Side-chain substitutions in a minibinder against a MarR-type protein

The binder covered a largely helical surface of an HTH MarR-type domain-containing protein from Bacillales, where aromatic and aliphatic side chains lay among charged ones. All structures and outcomes here were computed, with effects on binding inferred from modelled complexes and never measured.

Target sequence: MPGGSRLSEVERLYVELQRKISAEWSRQLDRLLSGSQAAILSKLDAAGPQRISALADRLSVTPGAVTSLCDKLIAGGYAFRTRDDDDRRVVYLEITDRGREVLRQYRDEVKRVVEEAFAGLPEEETEHLARIFRHILSNLEKPKE

Starting binder, three helices in 73 residues: SAEEEARRQLREFLDMKDLFKPLLEEEGSYKYYLIFALAFLKFIFGGPAPTPEMREQAIRAFREMLDIYERNR

Modelled complex:
């Protein structure tokens, strides 16, 4: 099996790479925001005020988990609650200027981690990786019969 | 349960899309696409098997990011 040993090595390197990237991600980024907090702020920044019930639906988790995330964002000064003028039971979450600033800092750290991970790789080699992933995606999109 | 864990991992993966999409749109850097592709493969193959519905959601998210990358090249 001429390709088997090389494929096994690629699989081992992939697992190790994922572990190292994940560990570095947590170390660098979690001191600013958790991933879930950053995702909520990103949604608020892009789409404006969001109903807390819609954020809960997106998370597909307990109401307590959403409440805890929102409370942490509010306690940090990154977001605030508002109520709908027409239906006071409807509560929205809105991002603050401080929230936009911490999100920008978070994204800057993301950029740094990503740039370091690919440091020294020629663009030609990374485009080969993109073509390989495109091929894999095409295989996964095919219906099973 | 394995399904609950797979759904949690799907949510983490979709949260990564929300973080990387603006960066990819703004800069067009292949690097954000490639890191997202690694996260996709981790979700599909690296944990509890996703349901067909979860798998379809992940594939759609990955296709969306590929399309953004291709437009900005």
């Amino acid at each position: 099996m001429p390709g088997g040993s090389r494929l096994s090595e690629v699989e081992r390197l992939y697992v190790e790479l994922q572990r190292k990237i994940s560990a570095e991600w947590s170390r660098q980024l979690d001191r600013l925001l958790s991933g879930s907090q950053a995702a909520i702020l990103s949604k608020l920044d892009a789409a404006g005020p969001q109903r807390i019930s819609a954020l809960a639906d997106r998370l597909s988790v307990t109401p307590g988990a959403v409440t805890s995330l929102c409370d942490k964002l509010i306690a940090g000064g990154y977001a605030f609650r508002t109520r709908d003028d027409d239906d006071r039971r409807v509560v929205y979450l809105e991002i603050t200027d401080r929230g936009r600033e911490v999100l920008r800092q978070y994204r800057d750290e993301v950029k740094r981690v990503v740039e370091e991970a690919f440091a020294g790789l020629p663009e030609e080699e990374t485009e080969h990786l993109a073509r390989i992933f495109r091929h894999i995606l095409s295989n996964l999109e095919k219906p099973k019969e | 349960s394995a399904e609950e864990e797979a759904r949690r991992q799907l949510r983490e993966f979709l949260d990564m899309k929300d973080l990387f999409k603006p960066l990819l749109e703004e800069e067009g850097s292949y690097k954000y696409y490639l890191i997202f592709a690694l996260a996709f493969l981790k979700f599909i193959f690296g944990g509890p098997a996703p349901t067909p519905e979860m798998r379809e959601q992940a594939i759609r998210a990955f296709r969306e990011m590929l399309d953004i990358y291709e437009r900005n090249r």

Each variant was compared with the parent, meaning the best design up to that point. All substitutions were in the binder.

Leu19Ile changed a first-helix residue that rested against target Ala38 and Tyr106. Predicted affinity rose, and the variant became the parent. Isoleucine touched the same partners, so the contacts did not explain the gain, though its branching may have fitted better.

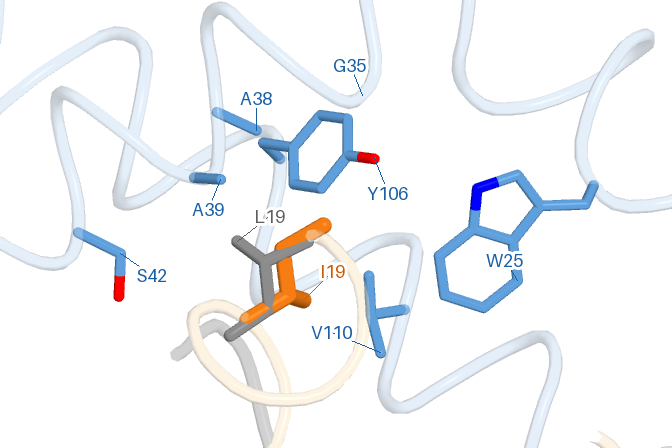
Leu19Ile near target Ala38 and Tyr106, with the old side chain gray, the new one orange and target residues blue. Here and below, any dashes link polar atoms that lie close in one sampled model; only those that persist from model to model count as bonds in the text.

Tyr69Lys replaced a third-helix ring lying on target Ala130. The prediction hardly moved, and the parent was kept. Lysine found no stable partner, but binder Tyr30 now reached Ala130, perhaps compensating.

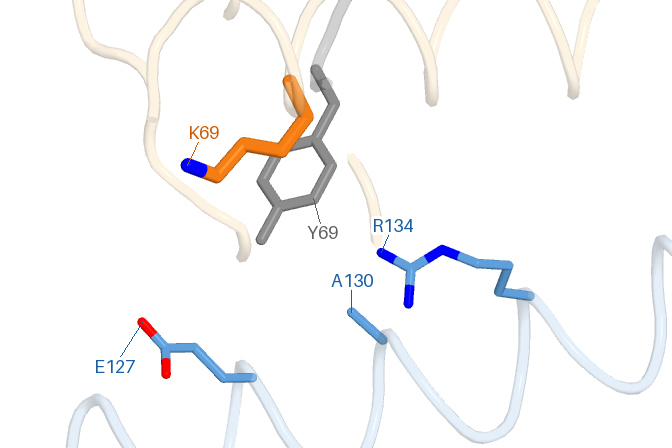
Tyr69Lys beside target Glu127, Ala130 and Arg134.

In the second helix, Phe45Leu altered a residue that only grazed target Leu140. The variant came out level with the parent. Leucine made no lasting contact, suggesting that the ring had contributed little.

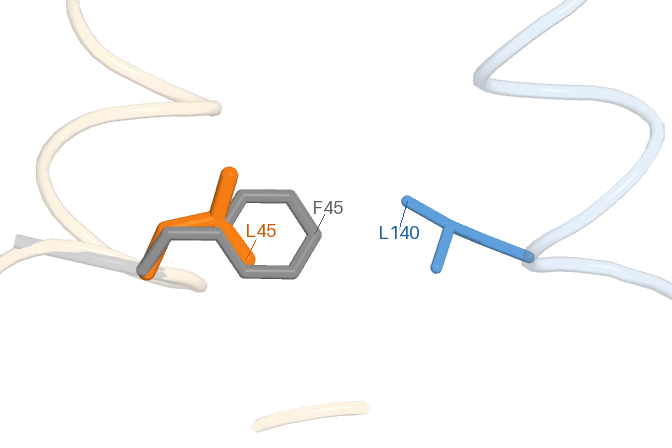
Phe45Leu with target Leu140.

Ala37Gln enlarged a second-helix residue that sat against target Phe133. Predicted affinity fell sharply. The complex could not be modelled reliably, so there were no contacts to interpret, but a long polar side chain probably lacked room against the ring.

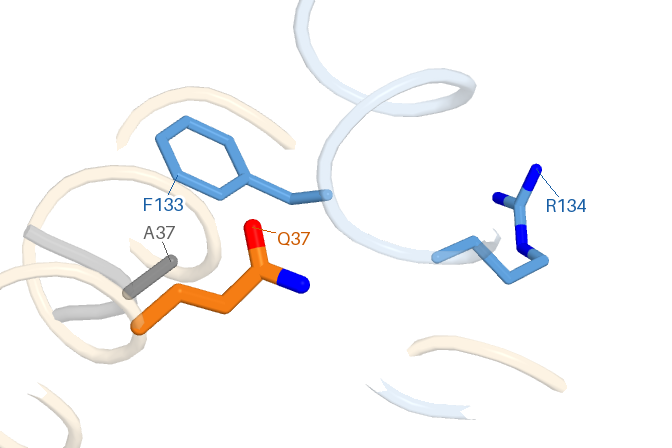
Ala37Gln near target Phe133 and Arg134.

Tyr30Ile, early in the second helix, replaced a ring touching target Thr126. This variant came out far ahead in the prediction and became the parent. Isoleucine met target Thr126, Glu127 and Ala130, suggesting that a compact, branched side chain nestled better along that helix.

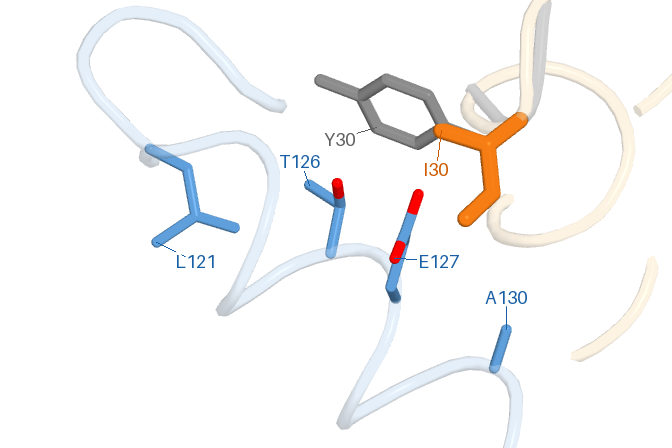
Tyr30Ile with target Thr126, Glu127 and Ala130.

Tyr32Ile and Ile59Tyr came together. Tyr32, in the second helix, had touched target Val114, and Ile59, in the third, target Leu140 and Glu141. The pair fell far behind in the prediction. Ile32 still met Val114, while Tyr59 hydrogen-bonded to the Leu140 backbone and binder Arg55 lost its own bond there. The new ring may have displaced its neighbours, though neither substitution was tested alone.

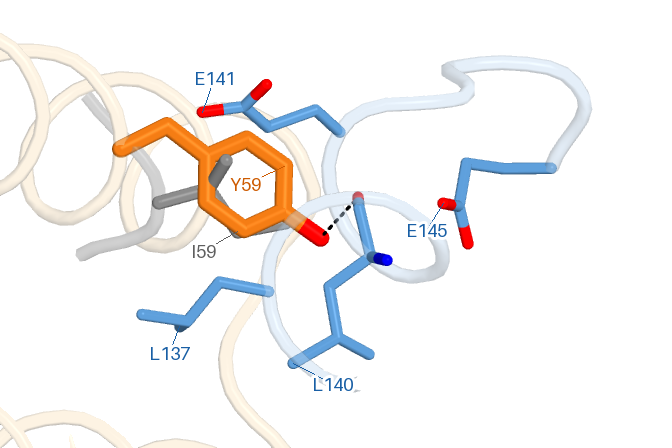
Ile59Tyr near target Leu137, Leu140 and Glu141.

Glu56Gln and Arg63Ser both lay in the third helix. Glu56 had no regular partner, whereas Arg63 leaned on target Leu137 and formed a salt bridge with Glu141. Predicted affinity dropped steeply. Gln56 stayed uninvolved, and Ser63 made only a hydrogen bond to Glu141. Losing arginine's charge and reach seemed the likelier cause, but the two effects were not separated.

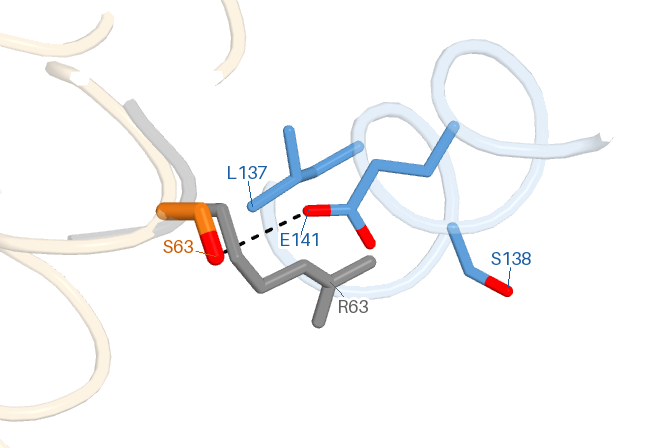
Arg63Ser beside target Leu137, Ser138 and Glu141.

Asp18Ala was paired with Phe62Val. First-helix Asp18 had contacted target Ala39 and Ser42 and formed a salt bridge with Arg58, while third-helix Phe62 touched target Leu137. The prediction was essentially unchanged, so the parent stayed. Of those contacts only the salt bridge vanished, and it may have been worth little, as is common when water competes for charges.

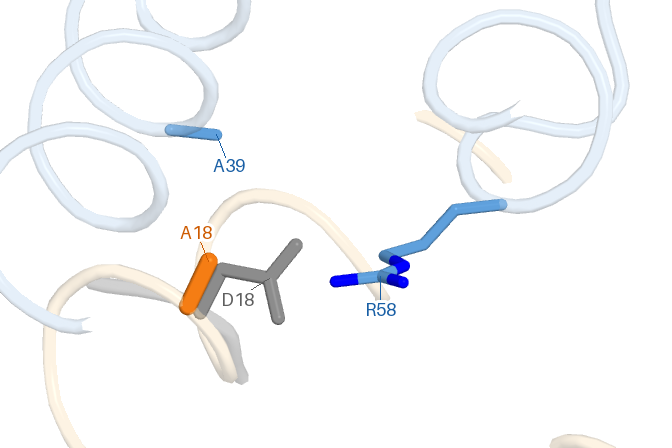
Asp18Ala with target Ala39 and Arg58.

Tyr33Glu put an acid in place of a second-helix ring covering target Ala130. The variant came out behind in the prediction. Glutamate held no steady contact, and binder Leu38 parted from target Phe133. A charge probably suited this nonpolar patch poorly.

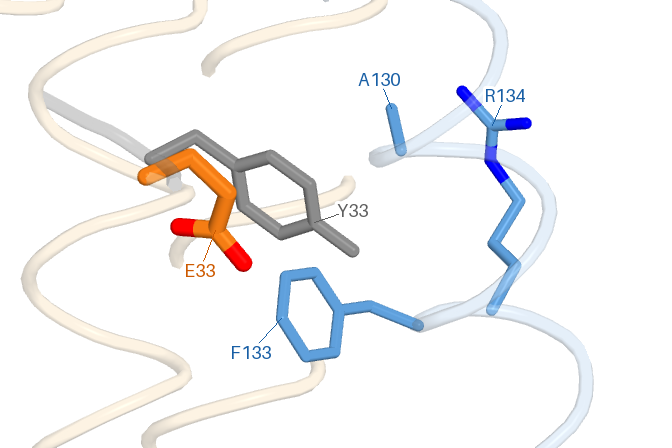
Tyr33Glu near target Ala130, Phe133 and Arg134.

Arg55Trp exchanged the third-helix arginine that hydrogen-bonded to the backbone of target Leu140. Predicted affinity fell. Tryptophan lay against Leu140 without that bond, and nonpolar contact apparently could not replace it.

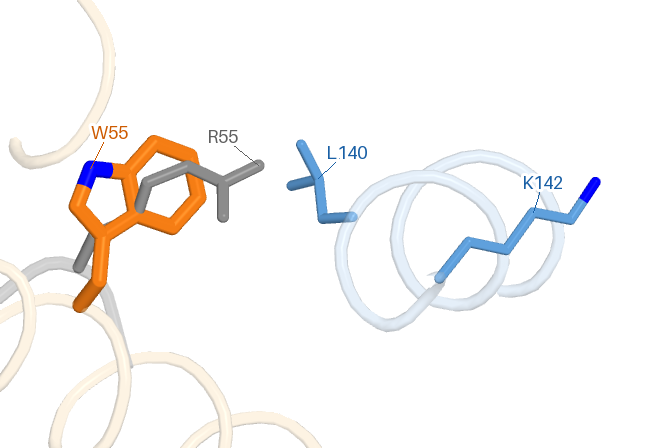
Arg55Trp beside target Leu140 and Lys142.

Ile19Met and Tyr69His were combined. Ile19 had rested on target Ala38 and Tyr106, and Tyr69 now only brushed target Glu127 and Ala130. The prediction put this variant behind. Methionine additionally reached target Val110 and histidine skimmed Ala130, but binder Asp18 lost target Ala39 and Ser42. The longer methionine may have shifted the first helix, although histidine could also have contributed.

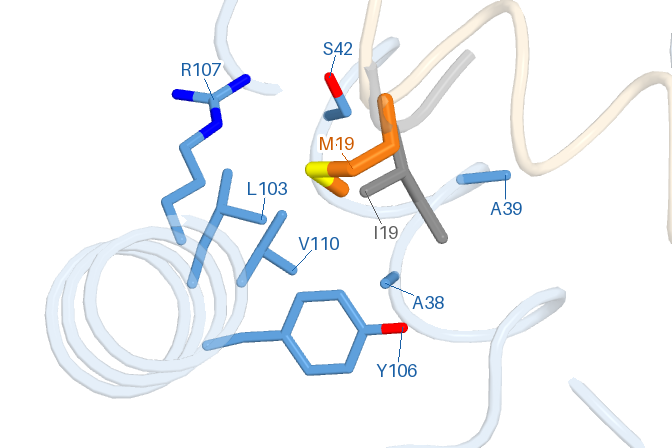
Ile19Met among target Ala38, Tyr106 and Val110.

Phe20Leu and Ala37Gly shrank two residues: first-helix Phe20, which lay on target Trp25 and Val110, and Ala37, which faced target Phe133. Predicted affinity rose, and both entered the parent. The new residues touched those partners only lightly, but binder Met16, Tyr33 and Leu38 gained contacts with target Trp25, Phe133 and Phe118, respectively. Less bulk may have let the neighbours settle closer, though neither substitution could be credited alone.

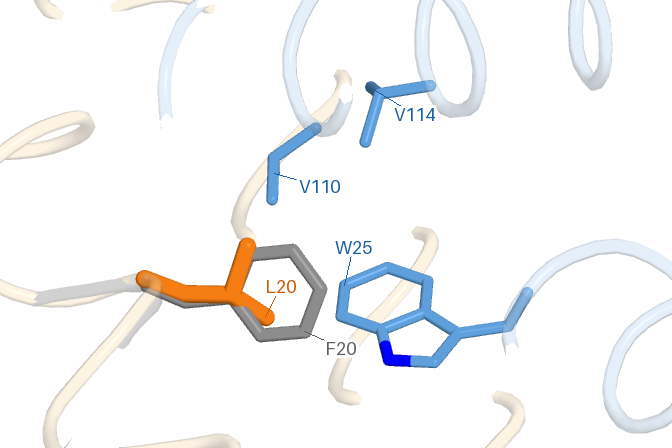
Phe20Leu with target Trp25, Val110 and Val114.

Leu41Trp enlarged a second-helix residue touching target Tyr14 and Phe133. It came out behind in the prediction. Tryptophan traded Phe133 for target Ile136, and binder Leu38 and Lys42 lost hydrogen bonds to target Gln18 and Ser22, respectively. The large ring plausibly nudged the helix away.

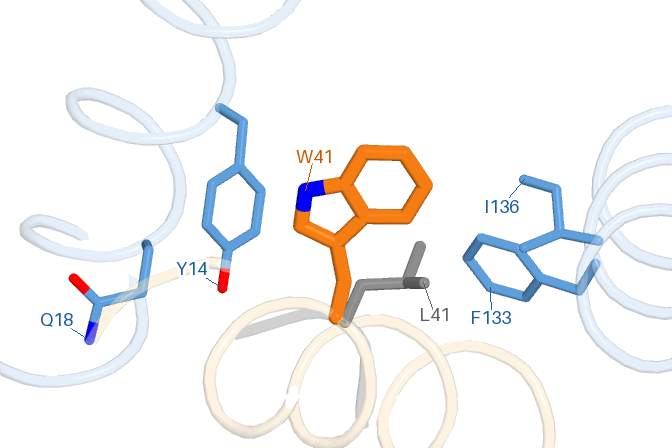
Leu41Trp among target Tyr14, Gln18, Phe133 and Ile136.

Leu66Pro and Glu70Ala changed two third-helix partners of target Arg134, the leucine lying against it and the glutamate pairing with its charge. A large fall in predicted affinity followed. Proline had no stable contact, and Ala70 merely touched Arg134, while binder Asp67 took up the salt bridge. Proline, lacking a backbone NH, may have distorted the helix, but the lost glutamate could also have mattered.

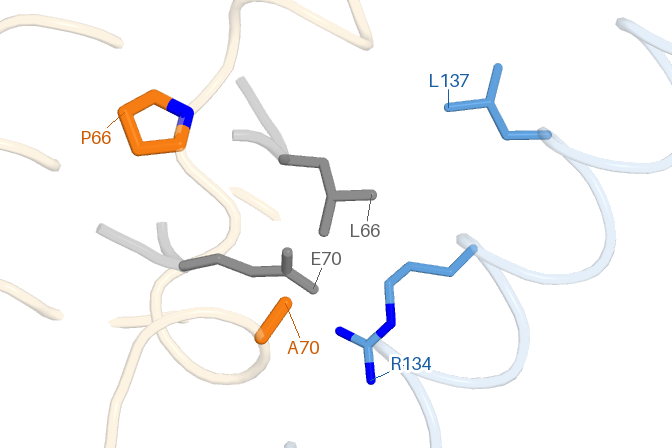
Leu66Pro and Glu70Ala near target Arg134 and Leu137.

Leu34Tyr came with Lys42His, both in the second helix. Leu34 had been surrounded by target Phe118, Thr126, Leu129, Ala130 and Phe133, and Lys42 had met target Tyr14, Gln18 and Ser22. The variant finished far behind in the prediction. Tyr34 lost Thr126 and Ala130, His42 lost Ser22, and the backbone hydrogen bonds of binder Leu38 to the target disappeared. Tyrosine may have been too bulky, although its share of the loss was unknown.

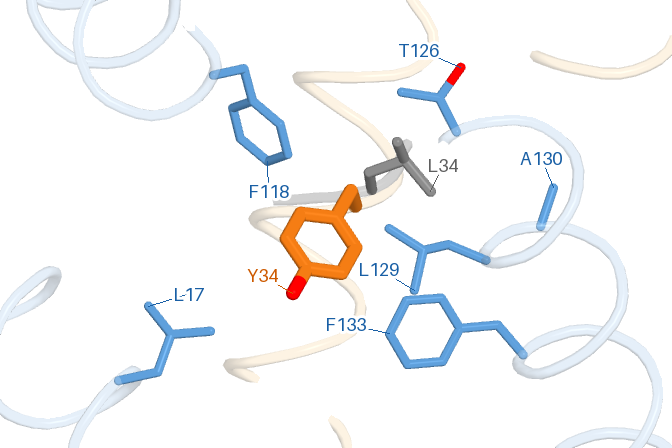
Leu34Tyr with target Phe118, Leu129 and Phe133.

Leu34Met changed the same leucine, in the pocket between target Phe118 and Phe133, on its own. Predicted affinity fell heavily. Methionine also let go of target Thr126 and Ala130, suggesting that the pocket needed leucine's shape as well as a nonpolar side chain.

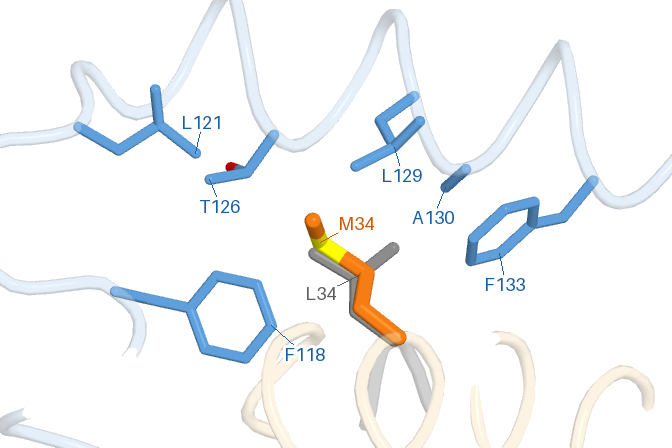
Leu34Met among target Phe118, Thr126, Ala130 and Phe133.

Leu34Ile, in that pocket, was joined by Leu66Trp, at the leucine touching target Arg134. The pair came out behind in the prediction. Both positions kept their partners, but binder Leu38 lost target Phe118, and binder Arg63 drew near the like charge of Arg134. Either the moved branch or the added ring could have disturbed the fit.

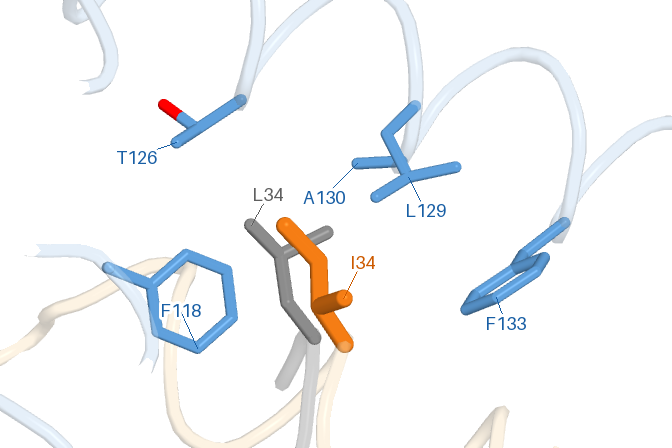
Leu34Ile among target Phe118, Leu129, Ala130 and Phe133.

Tyr33Phe removed the hydroxyl from a ring on target Ala130 and Phe133, while Leu66Ala trimmed the residue against target Arg134. Predicted affinity held steady, and the parent was retained. Phenylalanine kept both contacts, and alanine only grazed target Leu137. Neither the hydroxyl nor the leucine's bulk appeared essential.

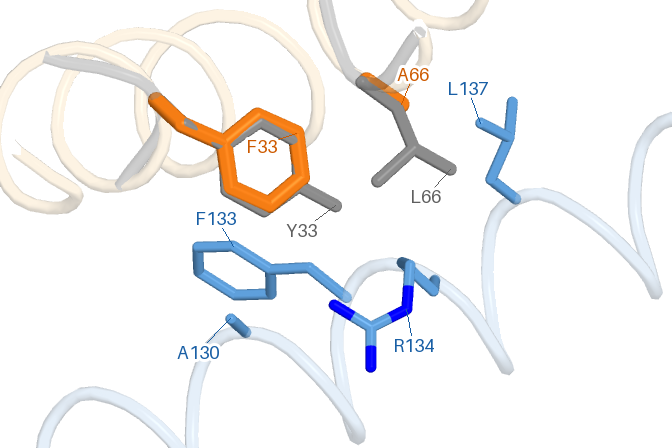
Tyr33Phe and Leu66Ala with target Ala130, Phe133, Arg134 and Leu137.

Ile35Phe placed a ring at a second-helix position touching target Ile21, Val114 and Phe118. The variant roughly tied with the parent in the prediction and was not carried forward. Phenylalanine also reached target Trp25, Val113 and Ala117, so there seemed to be room, but the wider contact brought no predicted benefit.

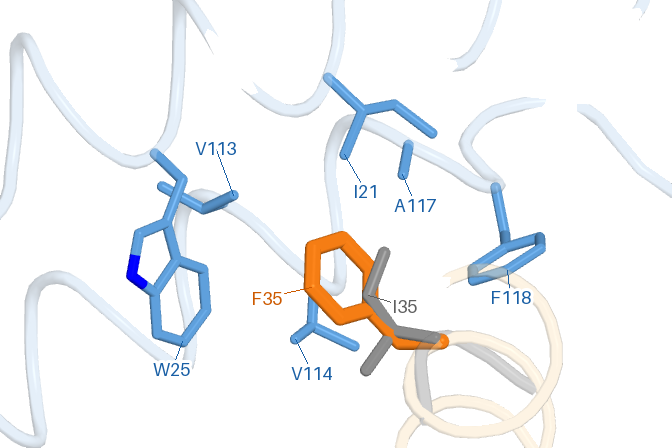
Ile35Phe among target Ile21, Trp25, Val114 and Phe118.

The best design overall carried Leu19Ile, Phe20Leu, Tyr30Ile and Ala37Gly. It came out far ahead of the start in the prediction, with a confidently modelled interface.

Its sequence: SAEEEARRQLREFLDMKDILKPLLEEEGSIKYYLIFGLAFLKFIFGGPAPTPEMREQAIRAFREMLDIYERNR

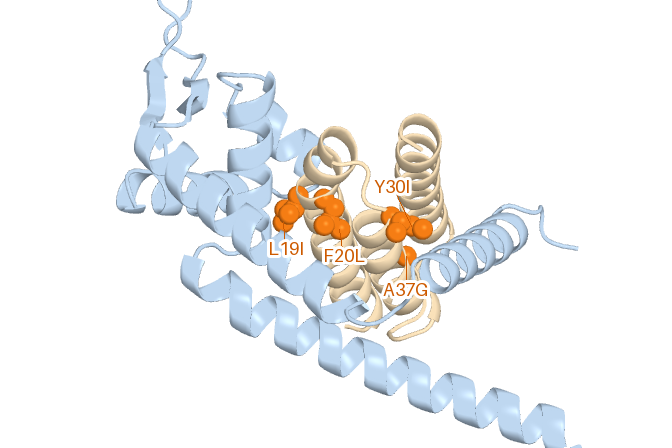
The whole final complex, with the target pale blue, the binder pale orange and side chains that differ from the start as orange spheres.

Against this target, the predictions favored a closely fitted, nonpolar second helix on the binder. That meant leucine at 34 between target Phe118 and Phe133, isoleucine at 30, an aromatic ring at 33, a very small residue at 37 and leucine at 41, while 35 accepted isoleucine or phenylalanine. On the first helix they favored isoleucine at 19, and leucine at 20 when accompanied by glycine at 37. On the third they favored arginine at 55, and probably at 63, for polar contacts with target Leu140 and Glu141.

The predictions argued against glutamine at binder position 37, an acid at 33, tryptophan at 41 or 55, reshaping Leu34 and, less certainly, proline within the third helix. They tended to favor side chains that left their neighbours' contacts intact over those that simply touched more of the target.